The starting design is a nanobody (VHH) of 120 residues, modelled against Ycf54 from the PX clade; the target sequence shown may represent a single domain of the protein.

Target sequence: MIIKKSKLSNDEKFVAKYYFVAASNKFLLLSEPLEEILRERVQHYKRIKKPIDFWLLRSPAFLQSEQMKEFKDSLANDCCAIVSTQQSFIVWLKLRLNHVAKGEFFAPTLDIPKPLSFDAKS

Starting nanobody sequence: QVQLQESGGGLVQAGGSLRLSCAASGSVLDIFTADWDRQAPGKQRELVATISLSGRTDYADSVKGRFTISRDNAKNTVYLQMNSLKPEDTAVYYCNALILTRNGKPEFYWGQGTQVTVSS

Predicted starting complex, target first:
């Protein structure tokens, strides 16, 4: 979903809704189904010539935002996320993956200027 | 941008050994699942071996016990150790991998291939 430009943005950019699942780096990266899920989805997108609309982000910057404050308080400090603009994929991931938390955010905004950025240390 | 480069192919006598390498360079955060495939002239490409990020491996029945896939994540490199080589192992060997680029986007990359020739 794309929302027209926001007054809170420094640039005239469209705001979109992003969906995600998050878990500790250790938990998510050691999940056996994750690699196969990602492989199969990338293969499917290639077959139908669809641009990739999902990302795996280590230490994503959006988790430190005001939008995510309450969400972040329920998570371990070393998190990664699978982010997508496709809600159905993220809902399906929540059902398939153990011990992940699901959420959503709007970006770009002043609070989250770069939806897909990660910690400068990463 | 990411590139995969295979090396280590060549001519070897039956019963011999070769070690293939597949090095990833460019904007690589992680190599996820990586595969070695092979294609002999006039044959379909076939999966030879696969390795996950966590190190889980699987092999085609025709190479089990003779080939070993491994990885060195510090070097962004995947290996195929090929022992007890047979003439039927003659093929072009291709590396491919699901790679997480620095933008967090997972994408497939393929190498250009390396020739392995096993003489009897």
């Amino acid at each position: 979903m794309i929302i027209k430009k926001s007054k809170l943005s420094n640039d005239e950019k469209f705001v979109a809704k992003y969906y995600f699942v998050a878990a500790s780096n250790k938990f998510l990266l050691l999940s056996e189904p994750l690699e196969e899920i990602l492989r199969e989805r990338v293969q499917h997108y290639k077959r139908i010539k669809k641009p990739i609309d999902f990302w795996l982000l280590r230490s994503p910057a959006f988790l430190q935002s005001e939008q995510m404050k309450e969400f972040k308080d329920s998570l371990a400090n070393d998190c990664c996320a699978i982010v997508s603009t496709q809600q159905s994929f993220i809902v399906w991931l929540k059902l398939r993956l153990n011990h992940v938390a699901k959420g959503e955010f709007f970006a770009p905004t002043l609070d989250i200027p770069k939806p897909l950025s990660f910690d400068a240390k990463s | 941008q990411v590139q995969l480069q295979e090396s280590g192919g060549g001519l070897v006598q039956a019963g011999g050994s070769l070690r293939l390498s597949c090095a990833a360079s460019g904007s690589v955060l992680d190599i996820f699942t990586a595969d070695w495939d092979r294609q002999a002239p006039g044959k379909q490409r076939e999966l030879v071996a696969t390795i996950s990020l966590s190190g889980r491996t699987d092999y085609a029945d025709s190479v089990k016990g003779r080939f070993t896939i491994s990885r060195d994540n510090a070097k962004n490199t995947v290996y195929l150790q090929m022992n007890s080589l047979k003439p039927e192992d003659t093929a072009v060997y291709y590396c491919n991998a699901l790679i997480l680029t620095r933008n967090g986007k997972p994408e497939f990359y393929w190498g250009q291939g390396t020739q392995v020739t096993v003489s009897s």

Residues are numbered sequentially along each chain, without an antibody numbering scheme. All three of the binder's complementarity-determining regions (CDRs) meet the target. In CDR1, Asp30 and Asp35 form salt bridges with target Arg58 and Arg39, respectively, Phe32 rests against target Glu35, Leu38 and Leu56, and Thr33 hydrogen-bonds to that same Glu35. In CDR2, Leu53 makes a backbone hydrogen bond with target Glu35, and Arg56 pairs with target Glu32.

CDR3 spans a helical face of the target and an adjacent strand. Binder Leu98 and Phe108 together cover helical Leu38, Arg39, Val42 and Gln43, while binder Leu100 and Gly104 meet strand residue Leu56, the glycine through a hydrogen bond between the two backbones. Binder Lys105 lies along target Ile52 and Trp55, and binder Pro106 against target Val42 and Phe54.

All structures and all effects of sequence changes described here are computational predictions, not measurements. Each variant carries one substitution in the binder and is compared with the running best, which is initially the starting design.

The D30Q substitution in CDR1 leaves the modelled interaction essentially unchanged. Binder Asp30 forms a salt bridge with target Arg58, whereas the neutral glutamine finds no stable partner; nearby, binder Phe32 gains a contact with target Leu29. The salt bridge therefore seems to contribute little, or else the new packing offsets its loss. The starting design remains the running best.

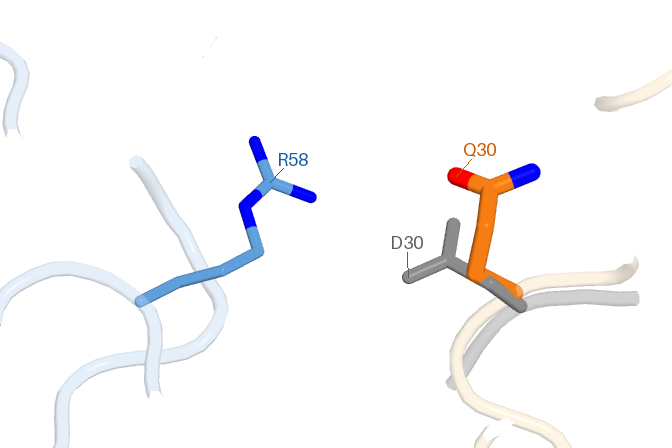
D30Q is shown with target Arg58, with the old side chain in gray, the new one in orange and the target residue in blue. The close-ups each come from a single predicted structure, whose polar contacts are dashed; the description keeps to bonds found in a majority of the models.

With E107D, in CDR3, the modelled interaction gets stronger. Binder Glu107 has no persistent contact with the target, but aspartate forms a salt bridge with Lys46 on the target's helical face. Both side chains are negatively charged, so the gain probably comes from geometry: with one methylene fewer, aspartate has less freedom and may hold its carboxylate closer to the lysine. This variant becomes the running best.

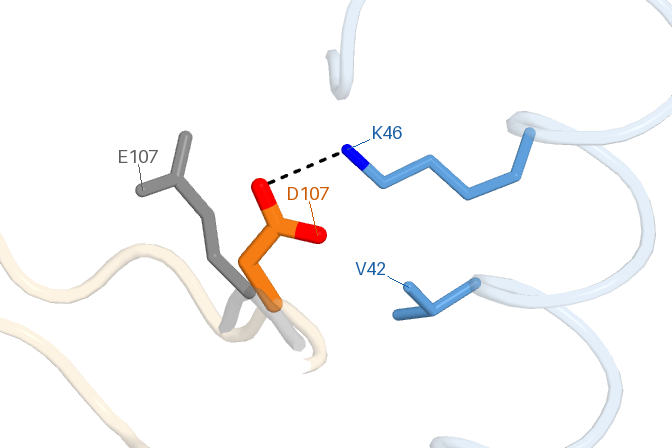
Close-up of E107D with target Val42 and Lys46.

N103D, also in CDR3, makes no appreciable difference to the modelled interaction. The binder's asparagine only grazes target Trp55, Leu57 and Phe118, and the similarly shaped aspartate does the same. None of these nonpolar neighbours offers a partner for the new charge, and the position is probably too peripheral for that to matter. Asn103 is retained.

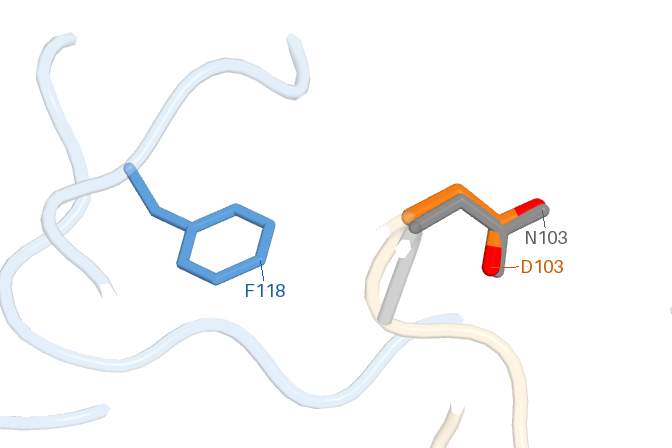
Close-up of N103D with target Phe118.

The CDR1 substitution F32L strengthens the modelled interaction. In the running best, binder Phe32 lies against target Leu38 and Leu56, while the smaller leucine makes only glancing contact with target Glu35 and Leu38. The surrounding hydrogen bonds also rearrange: binder Thr33 gives up both of its bonds to target Glu35 and forms one to target Arg39, and binder Ser52 now bonds to Glu35.

Direct packing at position 32 decreases, so it does not account for the gain. Removing the ring may instead let CDR1 and CDR2 settle more favorably against the helical surface. F32L joins E107D in the running best.

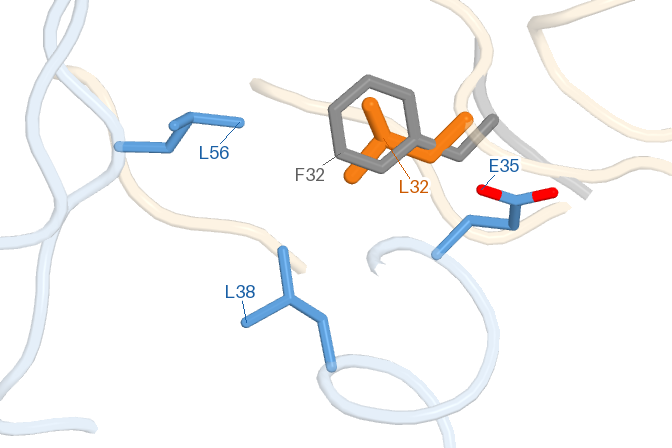
Close-up of F32L with target Glu35, Leu38 and Leu56.

When F108L is introduced in CDR3, the modelled interaction becomes stronger. Leucine covers the same target residues as phenylalanine, namely Arg39, Val42 and Gln43, and elsewhere binder Leu32 comes to rest on target Leu56. The patch formed by the valine and the aliphatic parts of its two neighbours evidently does not need an aromatic ring. A smaller hydrophobic side chain may allow closer seating overall, which would be consistent with the added CDR1 contact. The substitution is carried forward.

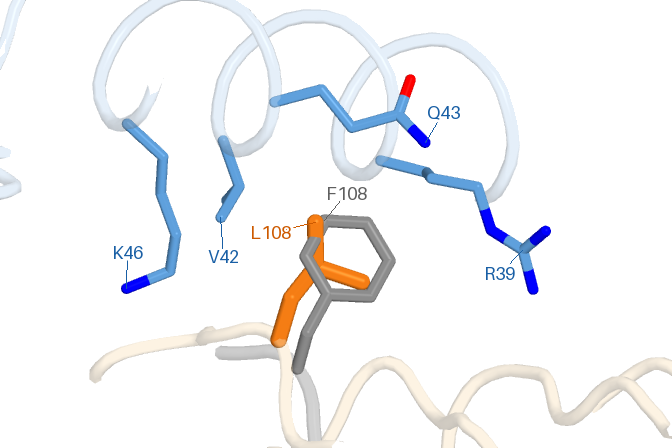
Close-up of F108L with target Arg39, Val42, Gln43 and Lys46.

Repeated on the E107D/F32L/F108L background, N103D again leaves the modelled interaction about level. As before, both side chains merely brush target Trp55, Leu57 and Phe118. The agreement between two backgrounds suggests that this binder position is indifferent to the choice of amide or carboxylate. The running best keeps Asn103.

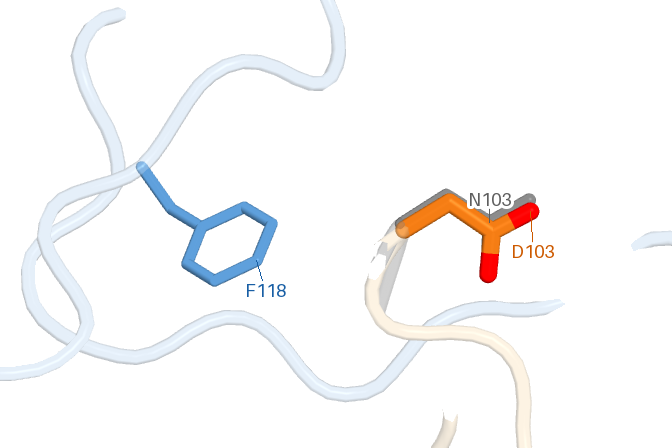
Close-up of N103D, in its second background, with target Phe118.

T33I, in CDR1, yields a stronger modelled interaction. By this stage binder Thr33 is only in light contact with target Glu35 and Arg39, whereas isoleucine sits against Glu35, Glu36 and Arg39. Although all three are charged, their methylene groups present a surface on which a hydrophobic side chain can rest. Isoleucine keeps the β-branching of threonine and reaches slightly further, which plausibly lets it fill this space. The running best is now E107D/F32L/F108L/T33I.

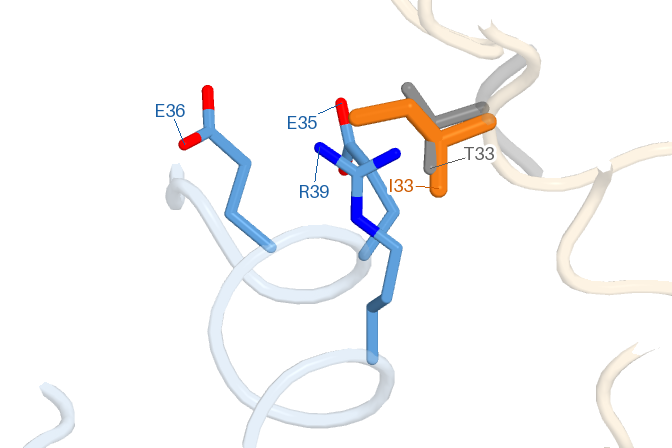
Close-up of T33I with target Glu35, Glu36 and Arg39.

After L53F, in CDR2, the modelled interaction is much the same. Binder Leu53 now only skims target Glu35 and Arg58; phenylalanine reaches target Leu29 and makes a backbone hydrogen bond with Glu35. These additions look favorable, and the contacts alone do not explain why they bring no gain. The substitution is not adopted.

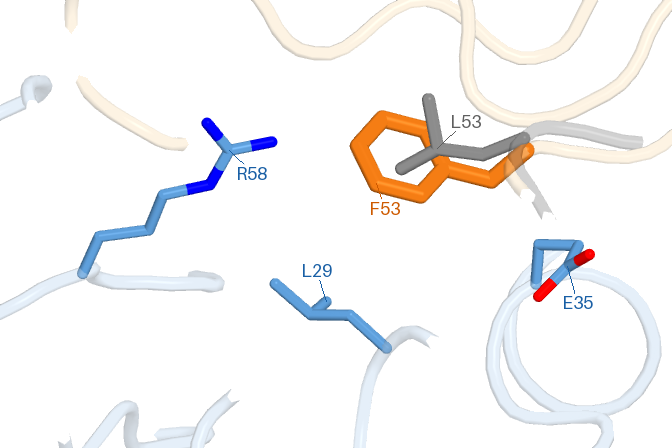
Close-up of L53F with target Leu29, Glu35 and Arg58.

L100F, in CDR3, makes the modelled interaction much weaker. Both leucine and phenylalanine contact target Leu56, but in the variant binder Lys105 loses its hydrogen bond to the backbone of target Ile52. The bulkier, more rigid ring may disturb the way CDR3 lies along the strand, although one lost hydrogen bond is only a partial explanation for so large a decline. Leu100 stays in the running best.

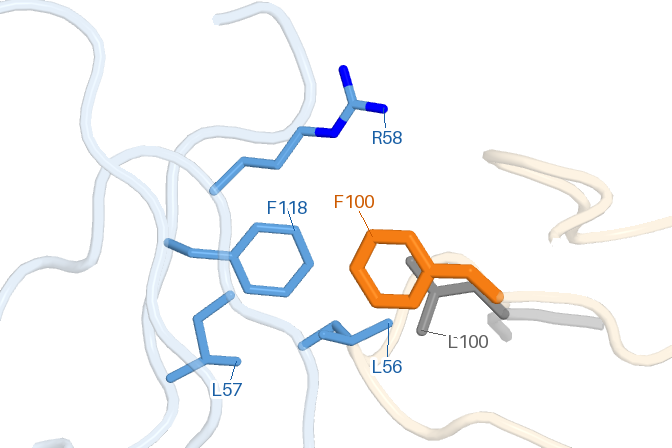
Close-up of L100F with target Leu56, Leu57, Arg58 and Phe118.

The modelled interaction weakens sharply with D35L, in CDR1. Binder Asp35 forms a salt bridge with target Arg39, and leucine can only lie against that side chain. Arg39 is also flanked by binder Ile33, Leu98 and Leu108, so the substitution probably leaves a partly enclosed positive charge without its counter-charge. In contrast to the pairing at binder position 30, this salt bridge appears important, and Asp35 is kept.

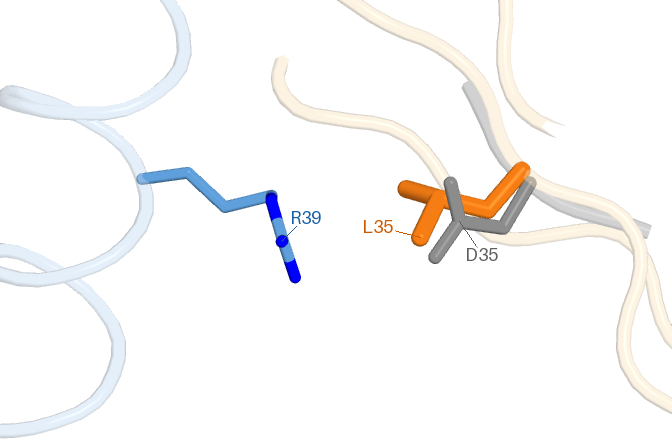
Close-up of D35L with target Arg39.

G104A, in CDR3, has no clear effect on the modelled interaction. The backbone hydrogen bond between this binder residue and target Leu56 persists, and the added methyl group contacts target Phe118. The loop thus seems able to manage without glycine's special flexibility, but the small extra contact brings no evident benefit. The running best is unchanged.

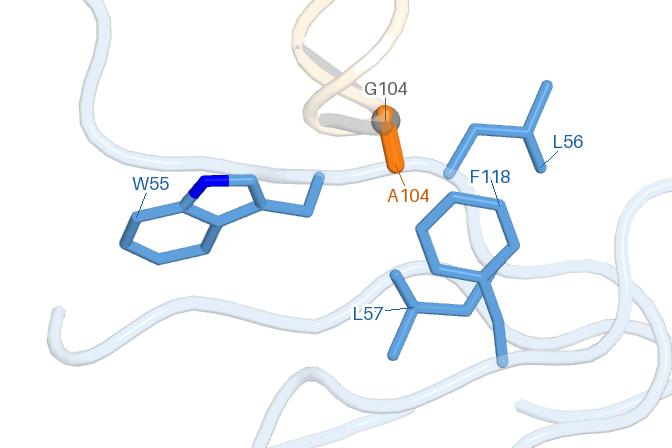
Close-up of G104A with target Trp55, Leu56, Leu57 and Phe118.

With S52K, in CDR2, the modelled interaction is neither stronger nor weaker to any notable degree. Binder Ser52 contacts and hydrogen-bonds to target Glu35. Lysine loses that bond, extends over Glu35 and Glu36, and forms a salt bridge with the latter. A positive charge suits this acidic pair, but exchanging one polar interaction for another appears to yield no net gain. Ser52 is retained.

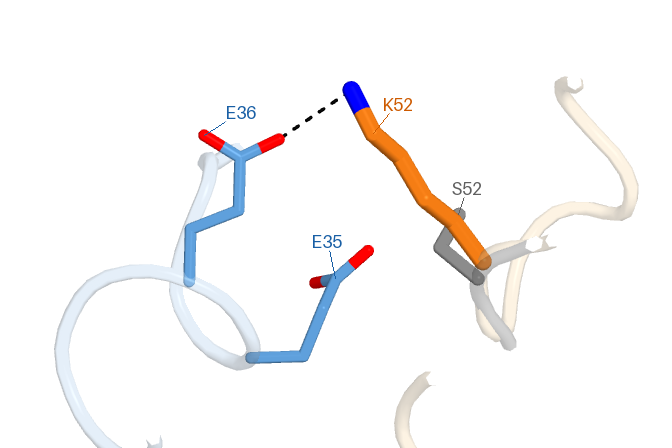
Close-up of S52K with target Glu35 and Glu36.

At the same position, S52Y leaves the modelled interaction roughly where it was. Tyrosine lies across target Glu35 and Glu36 without the serine's hydrogen bond, while binder Ile33 loses contact with Glu36 and binder Ser54 with target Leu30. The ring seems to gain surface at its neighbours' expense. Since serine, lysine and tyrosine perform alike, the position appears permissive, and the serine stays.

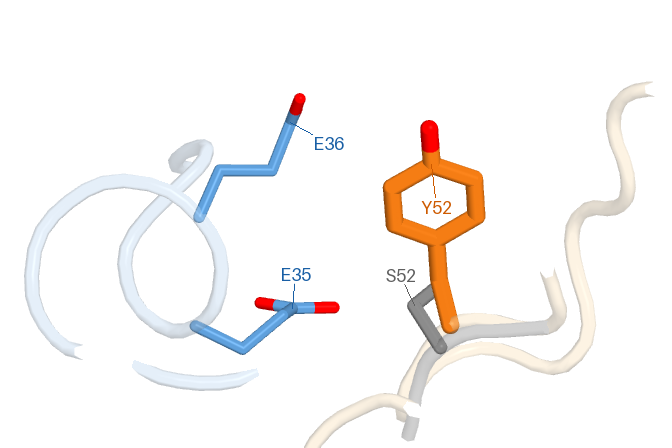
Close-up of S52Y with target Glu35 and Glu36.

T50Y, also in CDR2, produces little change in the modelled interaction. Binder Thr50 makes marginal contact with target Arg39 and tyrosine equally marginal contact with target Glu36, while binder Ile33 again loses its packing against Glu36. The larger side chain is apparently accommodated without engaging the target to any useful extent. It is not carried forward.

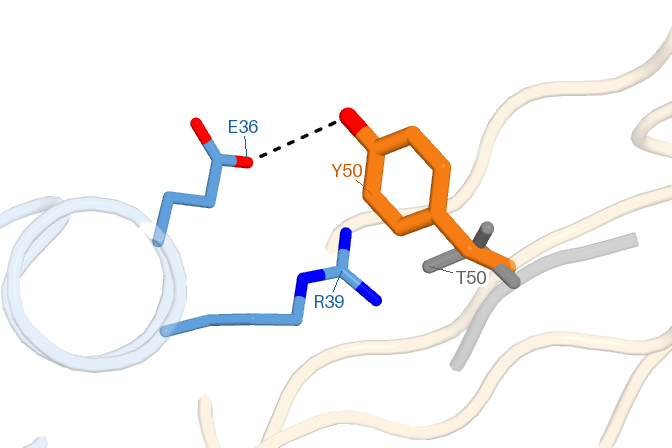
Close-up of T50Y with target Glu36 and Arg39.

I33F, in CDR1, leads to a far weaker modelled interaction. Whereas binder Ile33 spans target Glu35, Glu36 and Arg39, phenylalanine keeps only the Arg39 contact. In CDR3, binder Leu108 also shifts from target Arg39 toward Lys46. Taken with T33I, this suggests that fit matters more than hydrophobicity alone: threonine underfills the site, isoleucine matches it, and phenylalanine is too large or too flat. The running best keeps Ile33.

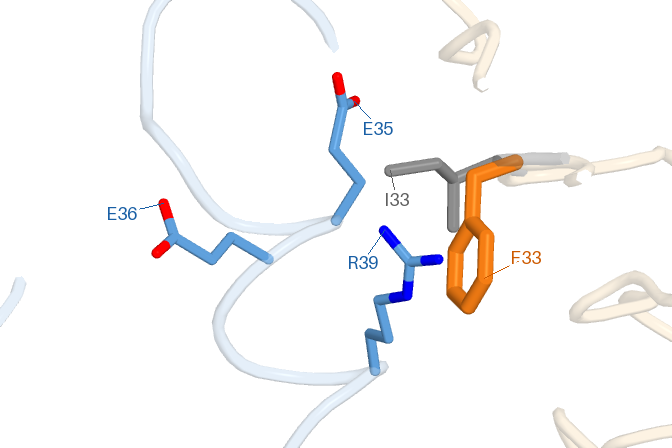
Close-up of I33F with target Glu35, Glu36 and Arg39.

With P106E, in CDR3, the modelled interaction gets much weaker. Binder Pro106 rests on target Phe54, but the variant adopts a different pose, in which the glutamate forms a salt bridge with target Arg41, contacts Gln86 and makes a backbone hydrogen bond with Ser88. These contacts belong to the new pose and are not additions to the original interface. Proline probably both constrains the CDR3 backbone and supplies a nonpolar surface for the aromatic ring, and a flexible, charged residue does neither. The substitution is discarded.

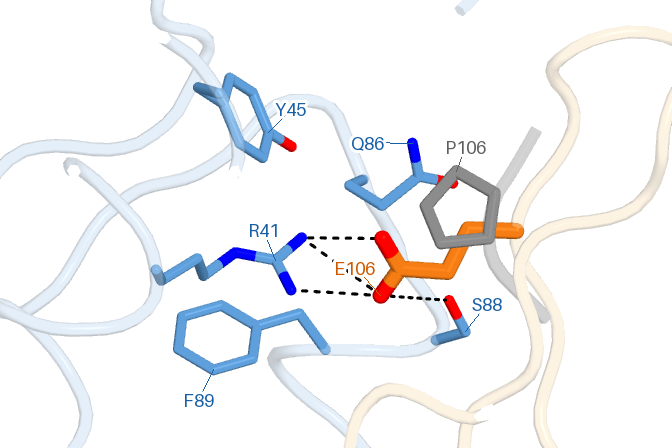
Close-up of P106E, with the old binder laid onto the new pose and target Arg41, Tyr45, Gln86, Ser88 and Phe89 drawn.

The best design overall is F32L/T33I/E107D/F108L. Its modelled interaction is far stronger than that of the starting design, and its interface is predicted with confidence.

Final nanobody sequence: QVQLQESGGGLVQAGGSLRLSCAASGSVLDILIADWDRQAPGKQRELVATISLSGRTDYADSVKGRFTISRDNAKNTVYLQMNSLKPEDTAVYYCNALILTRNGKPDLYWGQGTQVTVSS

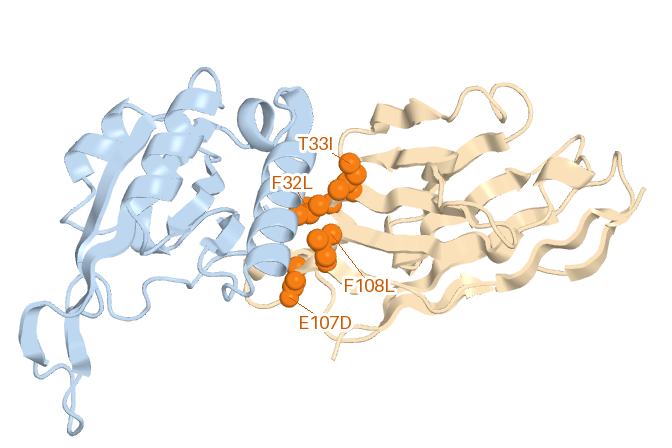
The whole final complex, with the target in pale blue, the binder in pale orange and the side chains that differ from the start as orange spheres.

For this target, the predictions favor a binder that covers the helical face from Glu35 to Lys46 and the neighbouring strand with medium-sized aliphatic side chains, supported by well-placed acidic ones. Target Arg39 is central: it pairs with binder Asp35 and is flanked by binder Ile33, Leu98 and Leu108, the two leucines also covering target Val42. Target Lys46 is better served by aspartate than by glutamate at binder position 107. Along the strand, the favored arrangement has binder Leu32 and Leu100 against target Leu56, binder Pro106 against target Phe54, and hydrogen bonds from binder residues 104 and 105 to the target backbone, although Lys105, like Leu98, was never varied.

The predictions disfavor phenylalanine at binder positions 32, 33, 100 and 108, a hydrophobic replacement for Asp35, and glutamate in place of Pro106. Binder positions 30, 50, 52, 53, 103 and 104 tolerate the substitutions tried, but none of these improves the predicted binding, even where it adds a contact.